How does an antibody grip a surface where greasy side chains lie among acidic ones? It must cover the hydrophobic patches without leaving a carboxylate cut off from both water and partners. That is the problem posed by this site on a bacterial DUF7668 domain-containing protein.

The target sequence is: MDLELSTFIPIIKEMVYHISIDDYASIERKGQNGDILVEDLAYVIHLYPYTIIPLPDEAFDLAESYFIEEKKSLDVYIPFWTKEEGRSDLMLALSCYINDGAEEVIIYDVYIP

The starting antibody Fv is: VH: EVQLVQSGAEVKKPGSSVKVSCKASGYTFITYLIHWVRQAPGQGLEWIGEINPARGSTKYNQKFKDRATLTVDKSTSTAYMELSSLRSEDTAVYYCARQGFEVLLPTLEVWGQGTLVTVSS VL: DIQMTQSPSSVSASVGDRVTITCKASQSVGNALAWYQQKPGKSPKLLIYKGGRLASGVPSRFSDSGSGTDFTLTISSLQPEDFATYFCQQYYSTPWTFGGGTKVEIK

Predicted starting complex, target first:
Amino acid sequence: MDLELSTFIPIIKEMVYHISIDDYASIERKGQNGDILVEDLAYVIHLYPYTIIPLPDEAFDLAESYFIEEKKSLDVYIPFWTKEEGRSDLMLALSCYINDGAEEVIIYDVYIP
Amino acid sequence: EVQLVQSGAEVKKPGSSVKVSCKASGYTFITYLIHWVRQAPGQGLEWIGEINPARGSTKYNQKFKDRATLTVDKSTSTAYMELSSLRSEDTAVYYCARQGFEVLLPTLEVWGQGTLVTVSS
Amino acid sequence: DIQMTQSPSSVSASVGDRVTITCKASQSVGNALAWYQQKPGKSPKLLIYKGGRLASGVPSRFSDSGSGTDFTLTISSLQPEDFATYFCQQYYSTPWTFGGGTKVEIK
């Protein structure tokens, strides 16, 4: 089964919106933090010296995605955007999949390559 | 290219202090935590502490808490480690190292070349 | 503080040999365990972290196994450039602590 990035764009946008307003409770409630702690996610976002903003539509033109056969998931890598610089060197790494007919997106890292 | 270039070797007497510099280049200095680690001759590695260059906040190994001071100069992209009340057992190579920037288990990815500090009477 | 016990302290080996080095933590460090290579007169170089991820540019003959307290670094086929001292390091909690090192020497 091939998954398309477009299926997950609305969820990714909402996730980054929550990050941009420091709403990590919503991320945790939706289980989007997966195996990472929301405290560690918040720490890294706050350590980053620039202001994370919601993703503009053109952000997804820069996304790289890879289908992972054994997991039946789409791994997505997309830059954050910042108020100060626009496109950021800070990357969001996601695992996207369908669970019981529902789209789910899990953060597995935030990093500078 | 990302580099950490440290100040040259020093010879010190017991009871004095040393300040080792670590000049960063090739990346945004304030983004990454800087750690200090030392290695006595023929021995293993010992963590001294870390500094957040953006905020100046520090964490220290309790062993060094009263003698080590980590600082930065943002304008020169330089980190400093000062160790006071030197003893002969402080003879070691002192390294600065940059922690990776990530949520998932970052560690020390880029190391300076090391600075030999010799403490002898 | 978490004590890291590394063994053996040294090993004599030939090019092509399989070399294993063990590292034991005094309490669980999860996957927050790293391995470094250090050649004489040089700074440490990160090999493996995150419970098995190879650092950039590290050849696939290096691997590790384990989690929690017991970890093993394996060099599957020793090459001439692999003669060095190897250290494990926990970064689960501060102070970060290192194993005592294992010197891999040419036989």

All structures here are modeled, and every verdict on binding is a prediction drawn from them, not a measurement. Numbering runs sequentially along each chain, and antibody residues are marked heavy or light.

What happens if we change heavy Tyr32 to Lys in CDR-H1 and heavy Leu104 to Tyr in CDR-H3? The variant scores far below the start, which remains the incumbent. Originally, the tyrosine rests against target Ile112, while the leucine touches target Asp109 and hydrogen-bonds to it through the backbone. The variant cannot be placed reliably, so neither change can be singled out.

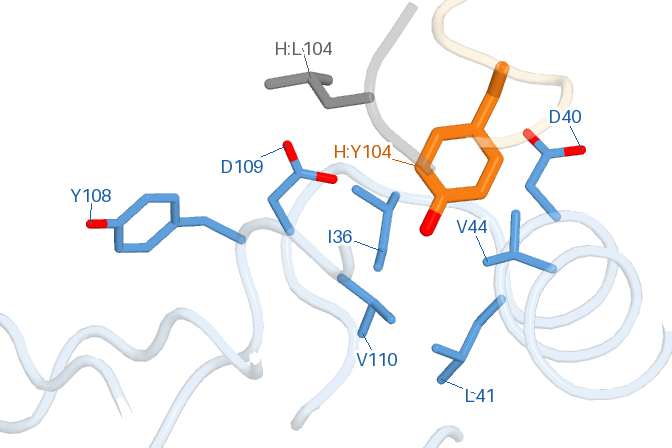
Heavy Leu104 to Tyr is overlaid on the earlier pose near target Tyr108 and Asp109, with the old side chain gray, the new orange and the target blue. Throughout, dashed lines are the polar contacts of just the one model drawn; some don't hold up in repeat predictions, and the text doesn't count them.

What about heavy Ile30 to Arg alone, in CDR-H1? Predicted affinity decreases sharply. Isoleucine lies against target Pro49, and a long, charged side chain plausibly suits that nonpolar ring less well, though no trustworthy model shows where the arginine goes.

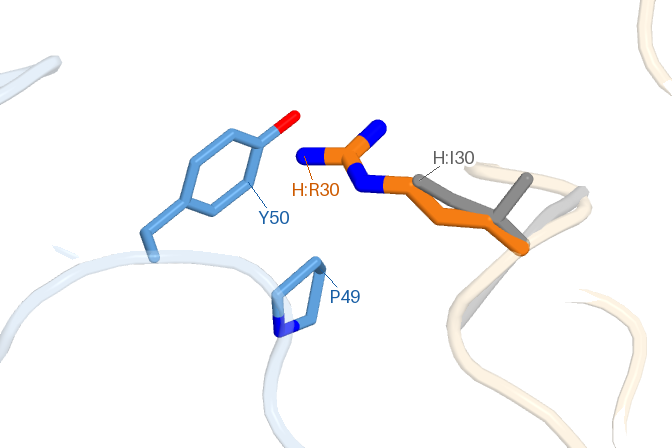
Heavy Ile30 to Arg is overlaid on the earlier pose beside target Pro49 and Tyr50.

How does CDR-H1 respond to heavy Thr28 to Leu with heavy Tyr32 to Asp? This pair scores far below the incumbent. The threonine only grazes target Tyr50, whereas the tyrosine covers target Ile112. The new geometry is uncertain, but both variants that remove this ring fare badly, which hints that its contact matters.

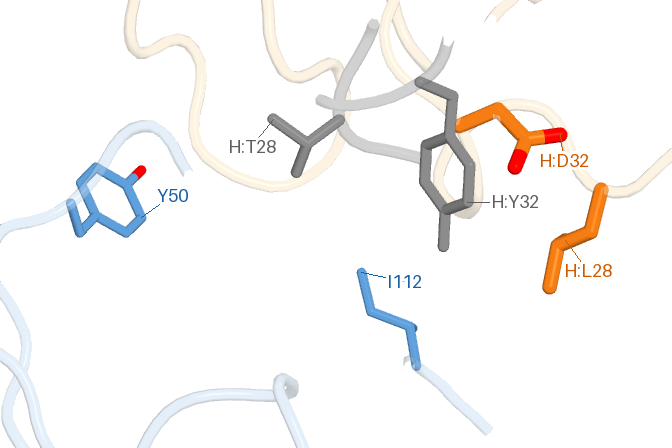
Heavy Thr28 to Leu and Tyr32 to Asp appear with target Tyr50 and Ile112.

What follows from heavy Leu33 to Tyr in CDR-H1 and heavy Val103 to Ile in CDR-H3? Predicted affinity decreases greatly. The leucine meets target Leu47, and the valine nestles among target Ile36, Asp40, Leu41, Val44 and Val110. Both changes add bulk, but without a dependable structure we cannot say that either causes crowding.

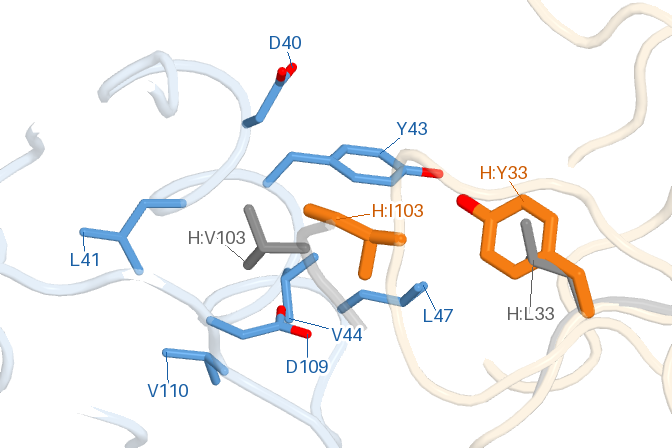
Heavy Leu33 to Tyr and Val103 to Ile are overlaid on the earlier pose near target Val44, Leu47 and Val110.

And heavy Asn52 to Leu in CDR-H2, with heavy Phe101 to Tyr in CDR-H3? The variant scores far below the incumbent. The asparagine merely brushes target Leu47, but the phenylalanine fills a pocket of target Val44, Leu47, Tyr48, Leu90 and Ile112. Burying a hydroxyl there may be costly, although the second change and an unresolved pose leave that open.

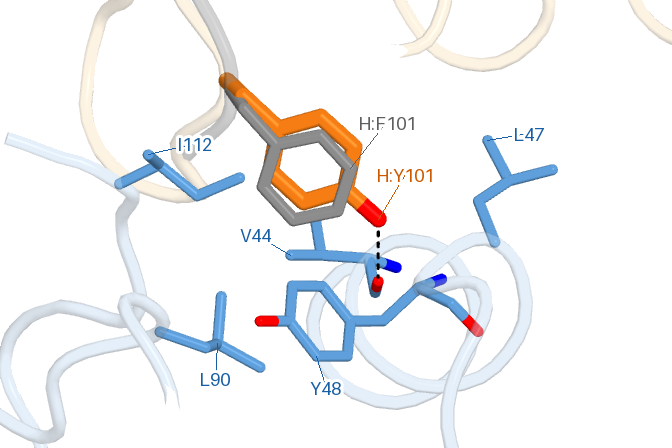
Heavy Phe101 to Tyr is shown among target Val44, Leu47, Tyr48, Leu90 and Ile112.

What do you expect from heavy Thr31 to Tyr in CDR-H1 and heavy Val103 to Leu? Predicted affinity increases greatly, and this variant becomes the incumbent. Where threonine touches only target Pro49, tyrosine also reaches target Tyr50 and Ile112 and hydrogen-bonds to target Tyr48, Glu85 and Asp89. The leucine keeps valine's backbone bonds to target Asp109 and Val110. Fuller packing and new hydrogen bonds probably outweigh the losses, which include the salt bridge from light Lys50 to target Asp109, but the credit belongs to the pair.

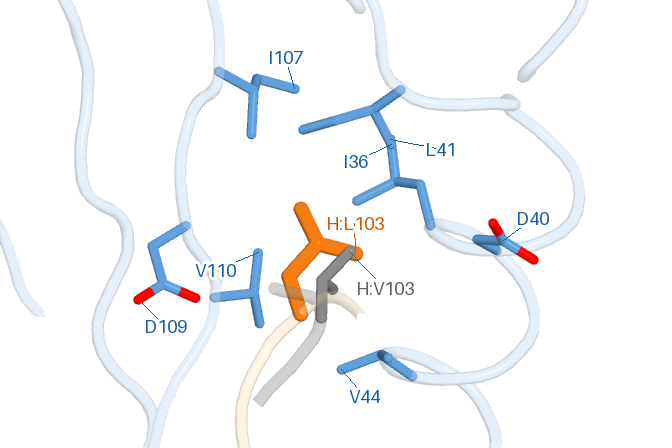
Heavy Val103 to Leu is shown among target Ile36, Leu41, Val44 and Val110.

Where does heavy Ser57 to Glu in CDR-H2, with heavy Phe101 to His, leave us? It scores far below the new incumbent. The glutamate gains a hydrogen bond to target His46, where serine has no lasting contact. Histidine keeps the backbone bond to target Ile112 but loses phenylalanine's packing, suggesting that a smaller, polar ring serves this pocket poorly.

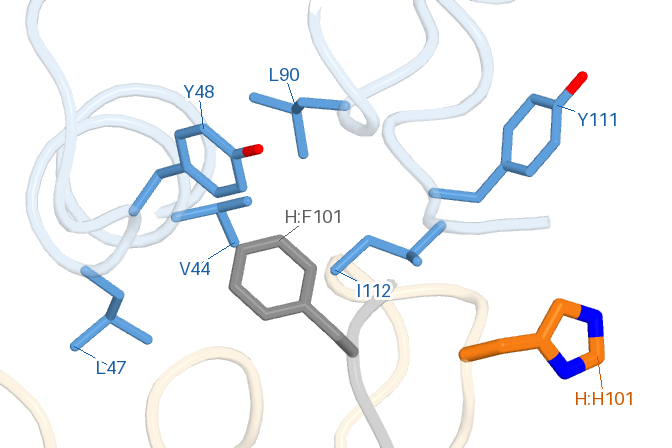
Heavy Phe101 to His appears with target Val44, Leu47, Tyr48 and Ile112.

What if CDR-H2 takes two rings, heavy Glu50 to Phe and heavy Arg55 to Phe? Predicted affinity decreases steeply. The glutamate hardly reaches target Tyr43, but the arginine hydrogen-bonds to the backbone of target His46 and Tyr48. A phenyl ring cannot do that, which may contribute, though the variant yields no credible pose.

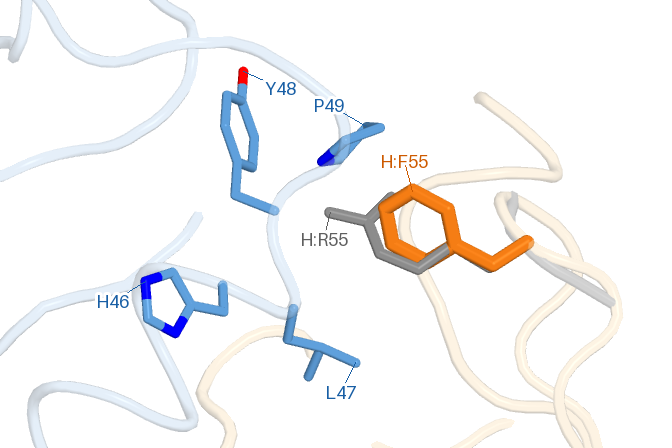
Heavy Arg55 to Phe is overlaid on the earlier pose beside target His46 and Tyr48.

How about heavy Arg55 to Lys with heavy Ser57 to Glu? This variant scores above the incumbent and replaces it. Lysine keeps the bond to the backbone of target His46 and drops the one to target Tyr48, while the glutamate, like the serine, finds no stable partner. These contacts do not explain the gain.

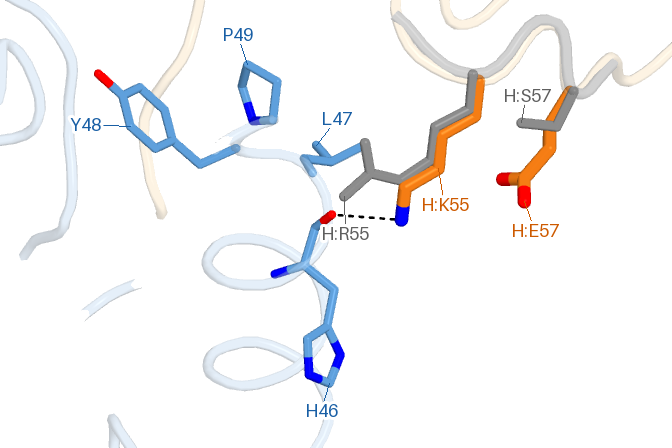
Heavy Arg55 to Lys and Ser57 to Glu appear with target His46 through Pro49.

What does light Ala32 to Tyr do in CDR-L1? Predicted affinity decreases. Unlike alanine, tyrosine reaches target Asp40 and hydrogen-bonds to it. Among other shifts, however, heavy Ile30 leaves target Pro49, and heavy Tyr31 loses target Tyr50 and Glu85. The local gain seems to be paid for across the interface.

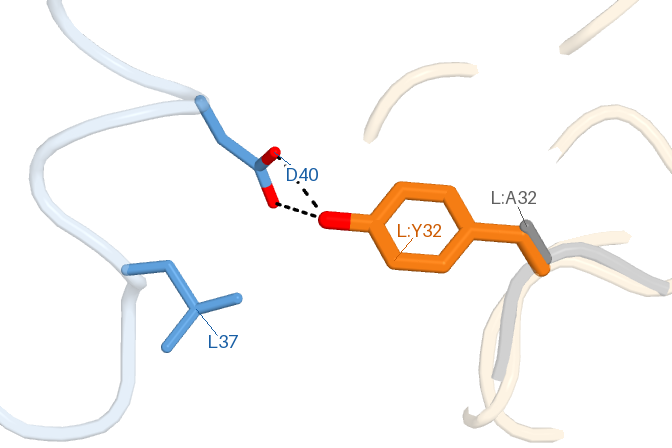
Light Ala32 to Tyr appears near target Leu37 and Asp40, with the old binder overlaid on the new pose.

Back in CDR-H3, what comes of heavy Glu102 to Ser? Predicted affinity increases, giving a new incumbent. Glutamate leans on target Tyr111 but holds its negative charge near target Asp109. Serine hydrogen-bonds to that aspartate instead, likely turning repulsion into attraction. Heavy Leu105 also settles against target Asp40 and Tyr43, and light Lys50 forms a salt bridge with target Asp40.

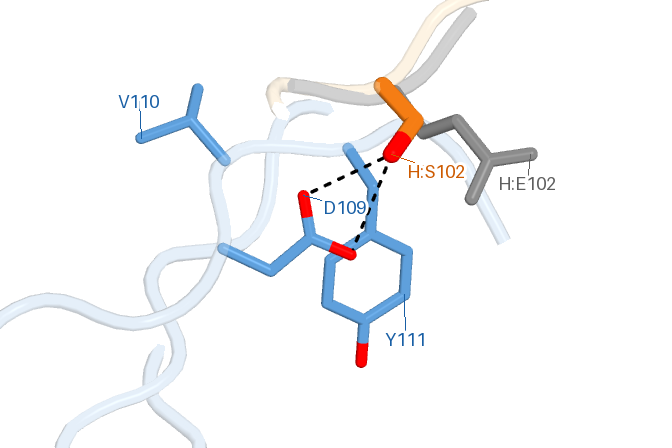
Heavy Glu102 to Ser is shown beside target Asp109, Val110 and Tyr111.

What if heavy Leu103 to Ile accompanies light Ala32 to Tyr? The variant scores level with the incumbent, which stays. Isoleucine keeps most of leucine's neighbors but loses target Asp40 and the backbone bond to target Asp109. The tyrosine again bonds to target Asp40, so gains and losses may cancel.

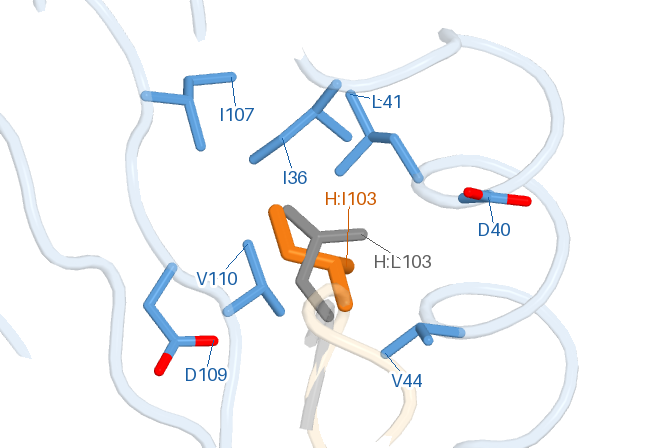
Heavy Leu103 to Ile is shown among target Ile36, Leu41, Val44 and Asp109.

And heavy Leu103 to Ile with light Ser93 to Lys in CDR-L3? Predicted affinity is essentially unchanged, and neither change is kept. Isoleucine makes the same contacts as before, and neither serine nor lysine engages the target steadily. The pocket apparently accepts both isomers, which casts suspicion on heavy Leu33 to Tyr in the earlier pairing with isoleucine.

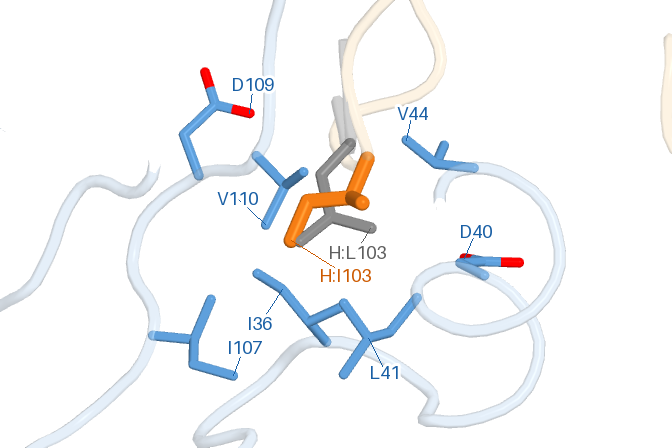
Heavy Leu103 to Ile appears with target Asp40, Ile107, Asp109 and Val110.

What is the effect of heavy Phe101 to Asn alone? It scores far below the incumbent. Asparagine keeps the backbone bond to target Ile112 and adds another hydrogen bond there, but the ring's packing vanishes, the antibody shifts and heavy Leu103 loses target Ile36 and Asp40. New polar contacts seem unable to replace a filled hydrophobic pocket.

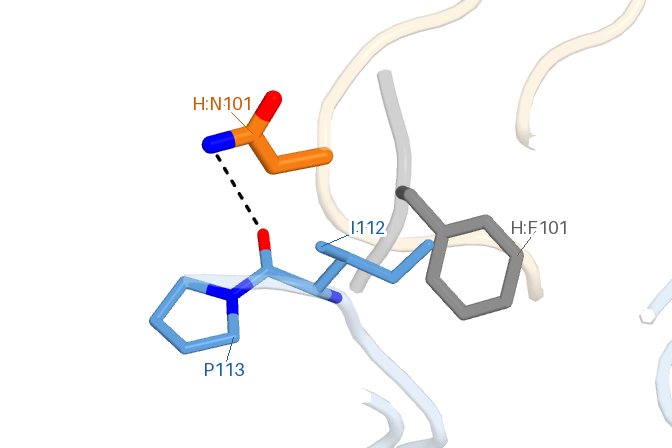
Heavy Phe101 to Asn appears near target Ile112 and Pro113, with the old binder overlaid on the new pose.

How do heavy Ile30 to Leu and heavy Ser102 to Lys fare together? Predicted affinity decreases sharply. Leucine only skims target Pro49, where isoleucine sits snugly. Lysine gives up serine's bond to target Asp109 and lies along target Tyr111, forming no salt bridge despite its charge. Either loss could be responsible.

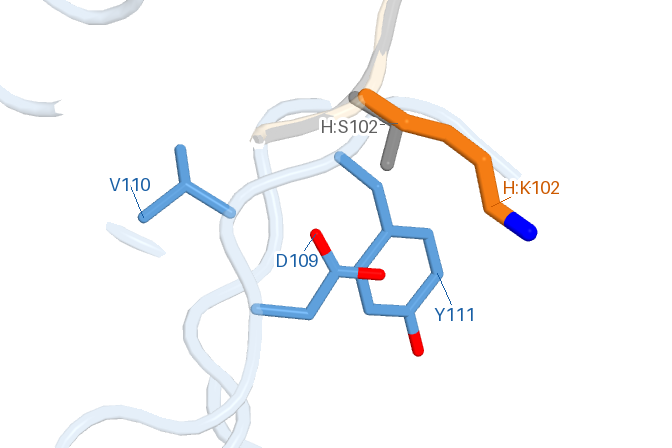
Heavy Ser102 to Lys is shown beside target Asp109, Val110 and Tyr111.

The best design therefore carries heavy Tyr31, Lys55, Glu57, Ser102 and Leu103. It scores far above the start, with a confidently modeled interface.

Its sequence is: VH: EVQLVQSGAEVKKPGSSVKVSCKASGYTFIYYLIHWVRQAPGQGLEWIGEINPAKGETKYNQKFKDRATLTVDKSTSTAYMELSSLRSEDTAVYYCARQGFSLLLPTLEVWGQGTLVTVSS VL: DIQMTQSPSSVSASVGDRVTITCKASQSVGNALAWYQQKPGKSPKLLIYKGGRLASGVPSRFSDSGSGTDFTLTISSLQPEDFATYFCQQYYSTPWTFGGGTKVEIK

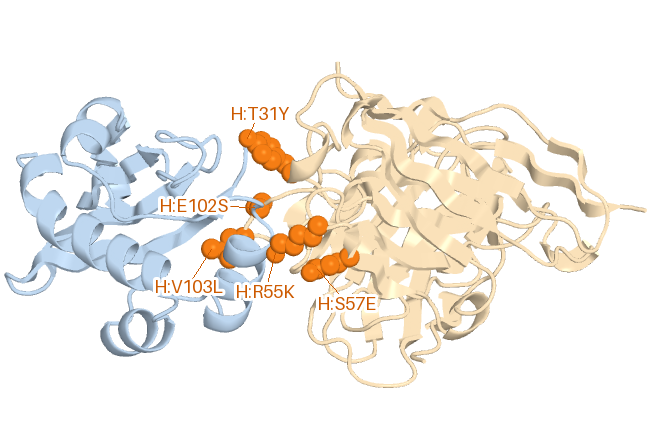
The whole final complex shows the target pale blue and the binder pale orange, with side chains that differ from the start as orange spheres.

So what does this target want? The predictions favor a CDR-H3 with phenylalanine at heavy 101 and leucine or isoleucine at heavy 103, both filling hydrophobic pockets while bonding to the target's backbone. Between them, they favor a small, neutral hydrogen-bond donor facing target Asp109. In CDR-H1, the preferred set is heavy Ile30, Tyr31, Tyr32 and Leu33, which covers target Leu47, Pro49 and Ile112 and offers a hydroxyl to the nearby acids.

They disfavor polar replacements at heavy 101, charged ones at heavy 30, 32 or 102, and paired phenylalanines at heavy 50 and 55, though several of these lessons rest on double changes. An added hydrogen bond is not expected to help if the core packing is lost along the way.